# Reading an interface: a minibinder for the ribonuclease P protein

Target sequence: MLAKKFRLPIYKWQQEKKTTIARRSSFFIVKFRTNNLEFSRFGIIISAKVSKKAVARNKIKRTIFNFIRLKKLHLNSSRDILIIVLPLANQLTKKEIQEQLKQQLTVEI

Starting binder sequence: MFSKKTLKEIKNFMENFKEVQAFIKNLGPEGEMIFNEFIEALGKAKSREEAEEAFLEFAGLLVPDEKKRKKMFKEFAKKFLN

Modelled complex:
């Protein structure tokens, strides 16, 4: 599980006005802001339409945080990153979720 | 569990919380989408327990203090759940 210091509480996102860059797909919206840390922090919001069961939504959140940890996506940049999981993601397997997010989180010049 | 008219009243009530106003304003269109999904989830709730679960999940995005989140739910429940 990704350590708490690398998780971004959603309420902190809304407390600051910063320039936000967004990358969108049919399955996810990923928003980026700079931070003053030596690592990135990740927050996750899951659309209620992905599943009616909160347990299932929390399992998806944990899957994404574990993927970030295993791939060390938090250690090689200094951004606050908000991932919004859209309803169509309910059509994806765990492996497909990870692959789609990897592309959106790591596609840079 | 709630009529369309009551859901509109609930939406107005929820929009009076500072934390909700900030969430909608600062997350932009996606913040409004998530808020509207919360209102829809309340409308589809079949029990007080389902309504409480939906409420506390949404409030968990806005408010870190569990005691404050439960107080917010009590205010909501007093007005709409009798």
């Amino acid at each position: 599980m990704l350590a708490k210091k690398f998780r971004l509480p959603i309420y902190k996102w809304q407390q600051e006005k910063k320039t936000t860059i967004a990358r969108r797909s049919s399955f996810f919206i990923v928003k980026f802001r700079t931070n003053n840390l030596e690592f990135s922090r990740f927050g996750i919001i899951i659309s209620a339409k992905v599943s009616k069961k909160a347990v299932a939504r929390n399992k998806i959140k944990r899957t994404i945080f574990n993927f970030i940890r295993l791939k060390k996506l938090h250690l090689n940049s200094s951004r606050d990153i908000l991932i919004i999981v859209l309803p169509l993601a309910n059509q994806l397997t765990k492996k497909e979720i990870q692959e789609q997010l990897k592309q959106q989180l790591t596609v840079e010049i | 569990m709630f009529s369309k008219k009551t859901l509109k009243e609930i939406k107005n009530f929820m929009e009076n919380f500072k934390e909700v106003q900030a969430f909608i304003k600062n997350l932009g269109p996606e913040g409004e989408m998530i808020f509207n999904e919360f209102i829809e989830a309340l409308g589809k709730a079949k029990s007080r327990e389902e309504a409480e679960e939906a409420f506390l999940e949404f409030a968990g995005l806005l408010v870190p203090d569990e005691k404050k989140r439960k107080k917010m739910f009590k205010e909501f429940a007093k007005k709409f759940l009798n």

The target is the protein component of ribonuclease P from Candidatus Wolfebacteria, and the binder is a helical minibinder of 82 residues. Every structure and outcome described here is a computed prediction, and none has been tested experimentally.

The site on the target combines hydrophobic side chains (I10, Y11, W13, I29, I45, L82, I84 and L86), polar ones (Q14 and S47) and positive charges (R24, K31, K49 and R57). The starting binder meets it with helix 2 (F23, N26 and L27), helix 3 (E30, M33, I34, E37 and E40), helix 4 (E57 and L61) and the loop residue P64.

Each design is made from the best sequence so far, called the parent sequence, and compared with it. Substitutions are always in the binder.

## 1. E57N

E57, on binder helix 4, forms a salt bridge with target R57. Grafting E57N onto the parent sequence loosens its predicted grip on the target.

Asparagine is shorter and neutral, and it only grazes target R57. The backbone hydrogen bond between binder L61 and target Y11 also disappears. Losing the charge pair probably unsettles this helix, so E57 stays.

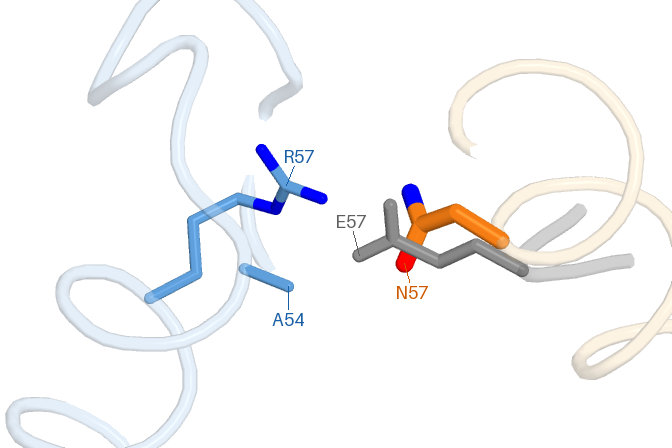
E57N near target A54 and R57, with the old side chain in gray, the new one in orange and target residues in blue. Throughout, dashed lines are the polar contacts of just the one model drawn; some don't hold up in repeat predictions, and the text doesn't count them.

## 2. F23E

F23, on binder helix 2, rests against target Q14. Given F23E, predicted binding drops sharply.

The variant cannot be placed reliably on the target, so its contacts are unknown. A plausible explanation is that a charged carboxylate is a poor replacement for an aromatic ring near the hydrophobic target residues I10 and I45.

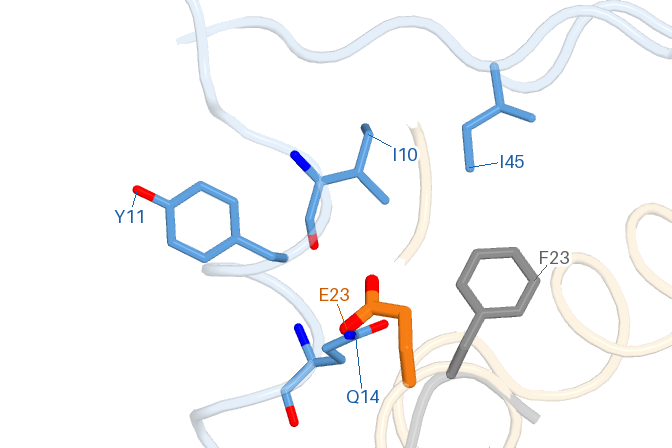
F23E laid onto the parent's pose, with target I10, Y11, Q14 and I45.

## 3. L27Y

L27, also on helix 2, nestles against target W13 and L82, while its backbone hydrogen-bonds to target K31. After L27Y, binding is predicted to be greatly reduced.

No dependable bound arrangement emerges. Tyrosine is larger and more rigid than leucine, and its ring may not fit the available space.

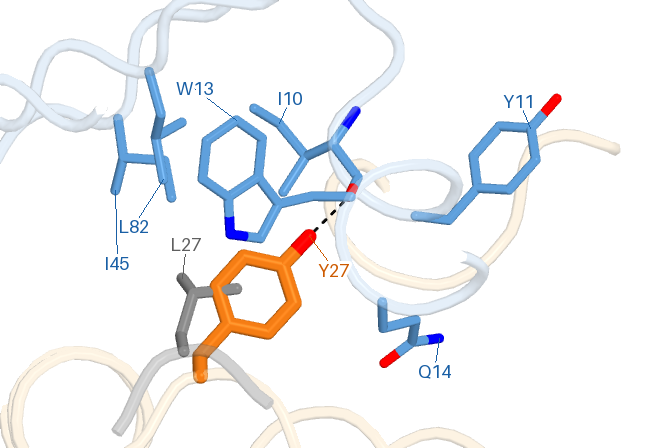
L27Y with target I10, Y11, W13, Q14, I45 and L82.

## 4. F23E/E37K

This design pairs F23E, beside target Q14, with E37K on helix 3. Binder E37 hydrogen-bonds to target S47 and the backbone of A48, and lies against target S47 and K49. Relative to the parent sequence, the pair reduces predicted binding severely.

Again the pose is uncertain. Lysine could be repelled by target K49, but F23E alone already causes a large loss, so the effect of E37K cannot be separated.

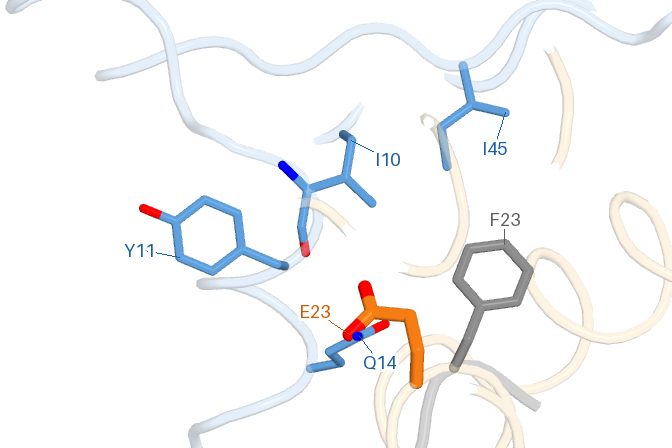
F23E in the double variant, laid onto the parent's pose, with target I10, Y11, Q14 and I45.

## 5. E19D/N26Y

Both helix 2 positions face target Q14: E19 just brushes it, while N26 leans on it and hydrogen-bonds to its backbone. Against the target, E19D/N26Y is predicted to perform worse than the parent sequence.

Binder D19 remains peripheral. Y26 lies against target Q14 and K17 but loses the hydrogen bond. The ring's bulk may be awkward here, although aspartate at 19 could also weaken the helix.

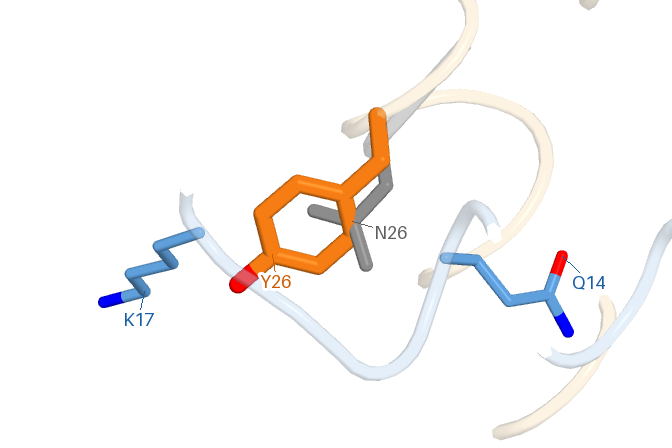
N26Y with target Q14 and K17.

## 6. E40W

E40, on binder helix 3, makes a salt bridge with target K49. Introducing E40W tightens the parent sequence's predicted grip.

Tryptophan covers target A48 and K49, and binder L61 gains contact with target I10. Lysine has a long hydrocarbon stem beneath its charge, and a broad ring against it may be worth more than an exposed salt bridge. E40W is carried forward.

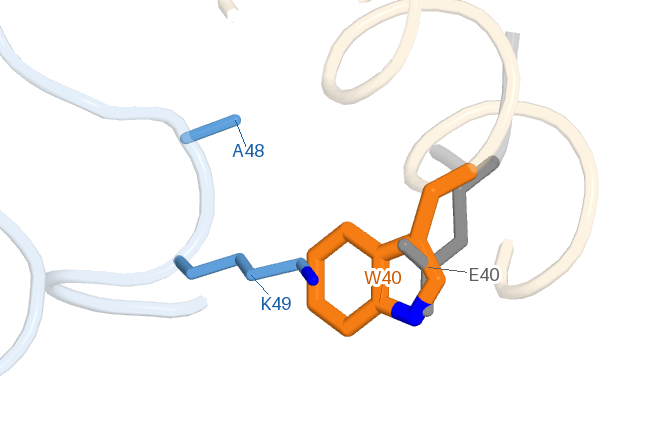
E40W with target A48 and K49.

## 7. F23Y/W40D

Binder F23 contacts target Q14, and the newly installed W40 covers target A48 and K49. With F23Y/W40D, modelled binding falls steeply.

Y23 only skims target I10, Q14 and I45, and D40 finds no lasting partner. Binder I34 gains contact with target S47, but binder E37 and L61 lose their packing against target K49 and I45, respectively. Either the added hydroxyl or the missing tryptophan could be responsible.

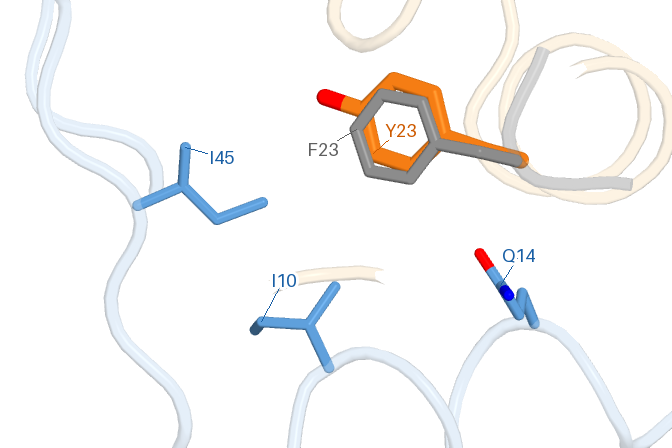
F23Y with target I10, Q14 and I45.

## 8. L27R

This substitution replaces the binder leucine that sits against target W13 and L82. After L27R, computed binding is much weaker.

The variant has no trustworthy pose to inspect. Arginine would bring a long, positive side chain close to both a hydrophobic patch and target K31, so size and charge may each count against it.

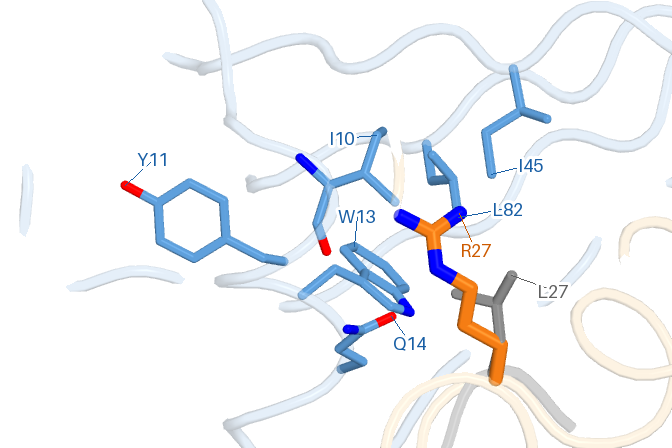
L27R laid onto the parent's pose, with target I10, Y11, W13, Q14, I45 and L82.

## 9. E37Q

Binder E37 engages target S47, A48 and K49, and E37Q preserves its shape while removing its charge. The effect is to reduce predicted binding relative to the parent sequence.

Q37 keeps the same hydrogen bonds and packing, so the contacts do not explain the loss. A negative charge near target K49 may help even without a direct salt bridge.

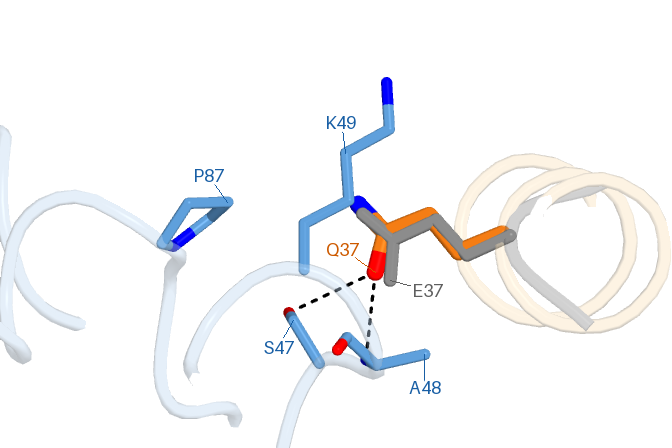
E37Q with target S47, A48, K49 and P87.

## 10. L27A/L62I

Binder L27 contacts target W13 and L82, whereas L62, on helix 4, scarcely reaches target Y11 and Q14. L27A/L62I is predicted to perform far worse than the parent sequence.

A27 retains the backbone hydrogen bond to target K31 but gives up the side-chain packing, while I62 settles against target Q14. The space left by alanine is a likely cause, although neither substitution is tested alone.

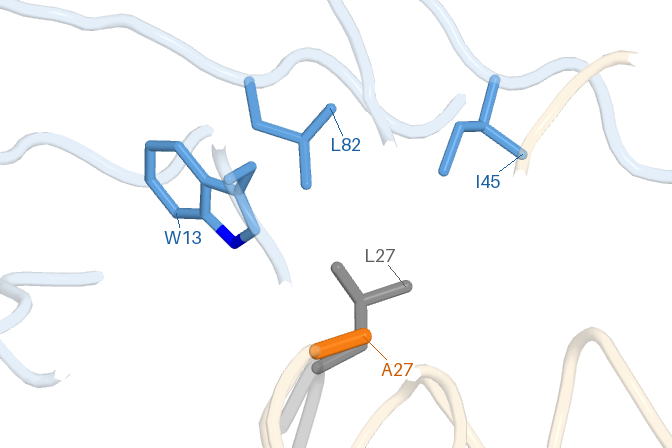
L27A with target W13, I45 and L82.

## 11. L62P

Here only L62 changes, at its glancing contact with target Y11 and Q14. Placing L62P in the parent sequence leaves its predicted grip about the same.

Proline touches those residues just as lightly, and binder E19 gains a backbone hydrogen bond to target Q14. Proline often disrupts helices, but it may be tolerated this near the end of one. The parent keeps L62.

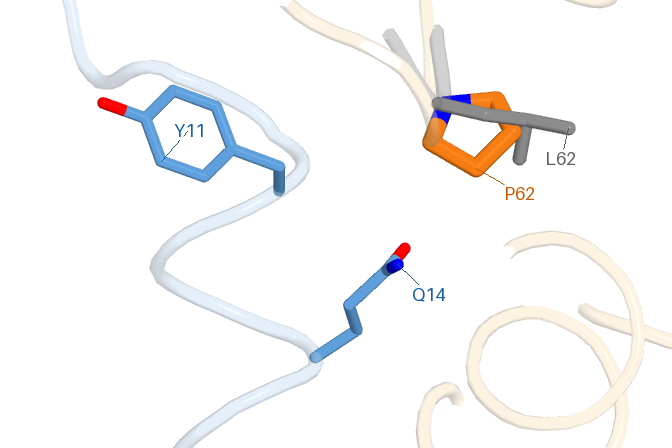
L62P with target Y11 and Q14.

## 12. N26S/E37D

Both substitutions shorten a side chain. Binder N26 hydrogen-bonds to the backbone of target Q14, and E37 to target S47 and the backbone of A48. Given N26S/E37D, predicted binding rises.

Both bonds to the target backbone go, but S26 still rests on target Q14, and D37 keeps the bond to target S47 while adding a salt bridge with K49. Binder F23 now packs against target I10 and I45, and binder I34 against target S47. Shorter side chains may let the helices seat more closely, though the credit cannot be divided. Both substitutions are carried forward.

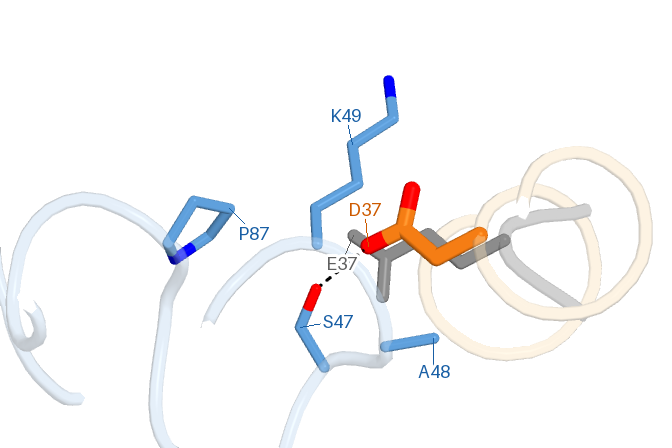
E37D with target S47, A48, K49 and P87.

## 13. A22E/L27E

On binder helix 2, A22 lightly touches target Q14, and L27 lies against target W13 and L82. After A22E/L27E, predicted binding is essentially unchanged.

E22 stays marginal. E27 hydrogen-bonds to target W13 and adds a salt bridge to its backbone bond with target K31. Meanwhile, binder F23 and S26 lose their packing against target I10 and Q14, respectively. New polar contacts seem to offset lost packing, which suggests that position 27 need not be hydrophobic if its side chain finds partners. Neither substitution is kept.

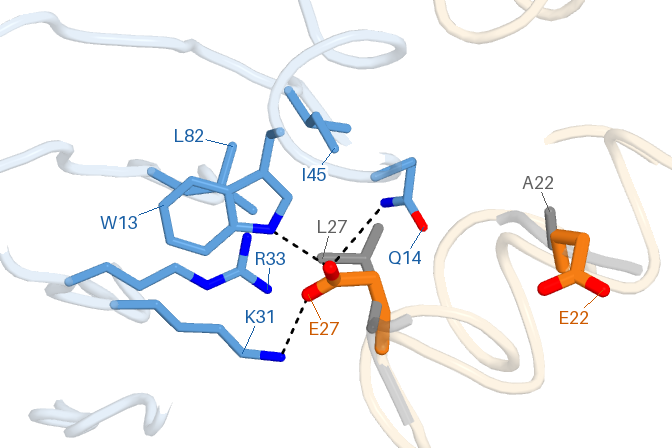
L27E and A22E with target W13, Q14, K31, R33, I45 and L82.

## 14. F23I

In the current parent sequence, F23 sits against target I10 and I45. What F23I does to modelled binding is reduce it.

Isoleucine makes only faint contact with target I10 and Q14. Binder L27 also loses its packing against target L82, as does binder I34 against target S47 and I84. Hydrophobicity alone appears insufficient, and the ring's reach and shape probably matter.

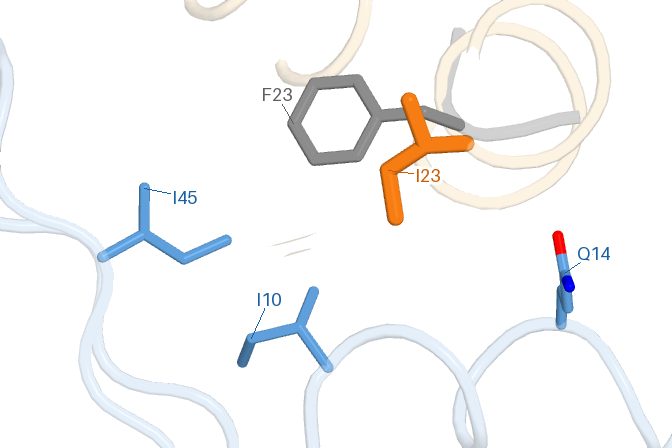
F23I with target I10, Q14 and I45.

## 15. E30W

E30, on binder helix 3, forms salt bridges with target R24 and K31 and lies against target I29, K31 and I84. The E30W variant is expected to bind less well than the parent sequence.

Tryptophan spreads over target R24, I29, I84 and L86, and binder W40 reaches target K52, but the salt bridges vanish. Binder F23 loses target I10, and binder L27 loses both its packing against target W13 and its backbone bond to K31. The extra surface apparently cannot repay the lost charge pairing.

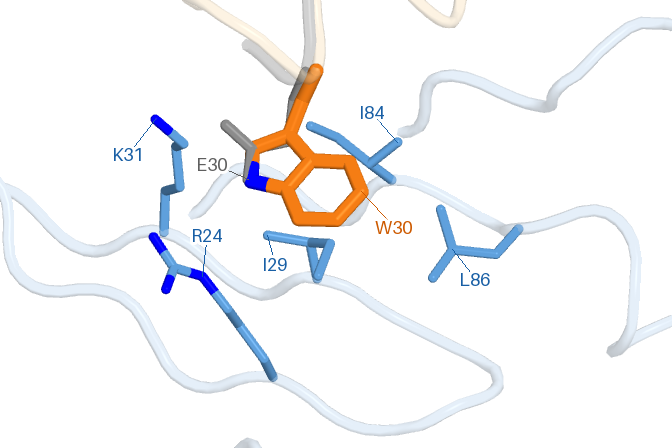
E30W with target R24, I29, K31, I84 and L86.

## 16. E30D

E30D shortens the same glutamate, the partner of target R24 and K31, while preserving its charge. Grafting it onto the parent sequence improves the predicted grip.

D30 retains the salt bridges and the packing against target I29 and K31, though not I84. Binder F23 and L27 lose their packing against target I10 and W13, respectively, so the contacts alone do not explain the gain. Aspartate may hold the same charge pairs while sacrificing less flexibility. E30D is carried forward.

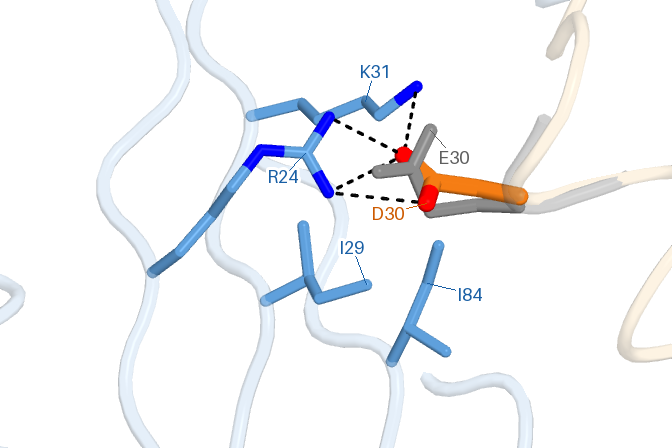
E30D with target R24, I29, K31 and I84.

## 17. S26G

Binder S26 rests against target Q14, and S26G removes its side chain. With this substitution, predicted binding stays about level.

Glycine only brushes target W13, Q14 and R33, while binder L27 regains its packing against target W13. These small changes may cancel, and the parent keeps S26.

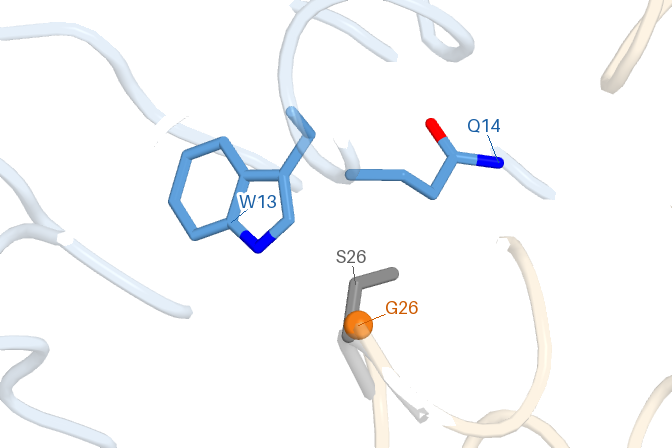
S26G with target W13 and Q14.

## The resulting binder

The best sequence overall is design 16, which carries N26S/E30D/E37D/E40W. It is predicted to bind far better than the starting binder, and its interface is modelled with confidence.

Final binder sequence: MFSKKTLKEIKNFMENFKEVQAFIKSLGPDGEMIFNDFIWALGKAKSREEAEEAFLEFAGLLVPDEKKRKKMFKEFAKKFLN

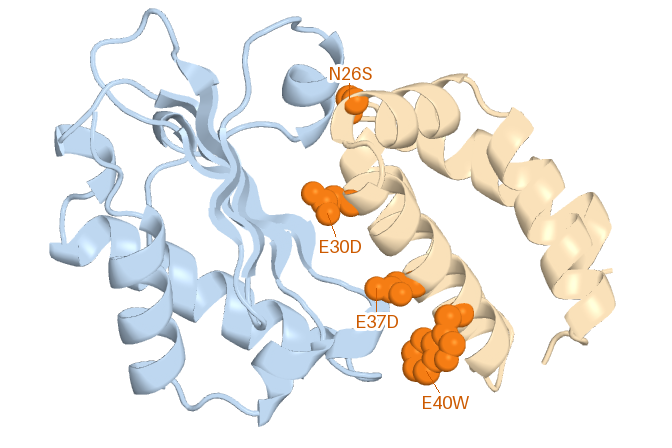
The whole final complex, with the target in pale blue, the binder in pale orange and the side chains that differ from the start as orange spheres.

## What this target wants from a binder

The predictions favor acidic binder residues facing the target's positive charges: D30 for target R24 and K31, D37 for target K49 and neighboring S47, and E57 for target R57. A neutral replacement at each position lowers predicted binding. Aspartate is preferred to glutamate at 30, and possibly at 37, where it arrives together with S26. Binder position 40 is the exception, favoring tryptophan against target K49 over a salt bridge.

Between the charges, the predictions favor well-fitted packing. Binder F23, I34 and L61 gather around target I45, and phenylalanine is the best residue tried at 23. Binder M33 meets target L86, and binder E53 meets target A54, while P64 and the L61 backbone hold target Y11, though none of these positions is varied. Binder position 27 suits leucine, or apparently a glutamate that pairs with target K31. Small residues serve at 26, and position 62 tolerates even proline.

The predictions argue against neutralizing the acids at 30, 37 and 57, removing the ring at 23, or placing tyrosine or arginine at 27. Alanine at 27, tyrosine at 23 or 26, lysine at 37 and aspartate at 40 are also suspect, although each appears only alongside another substitution.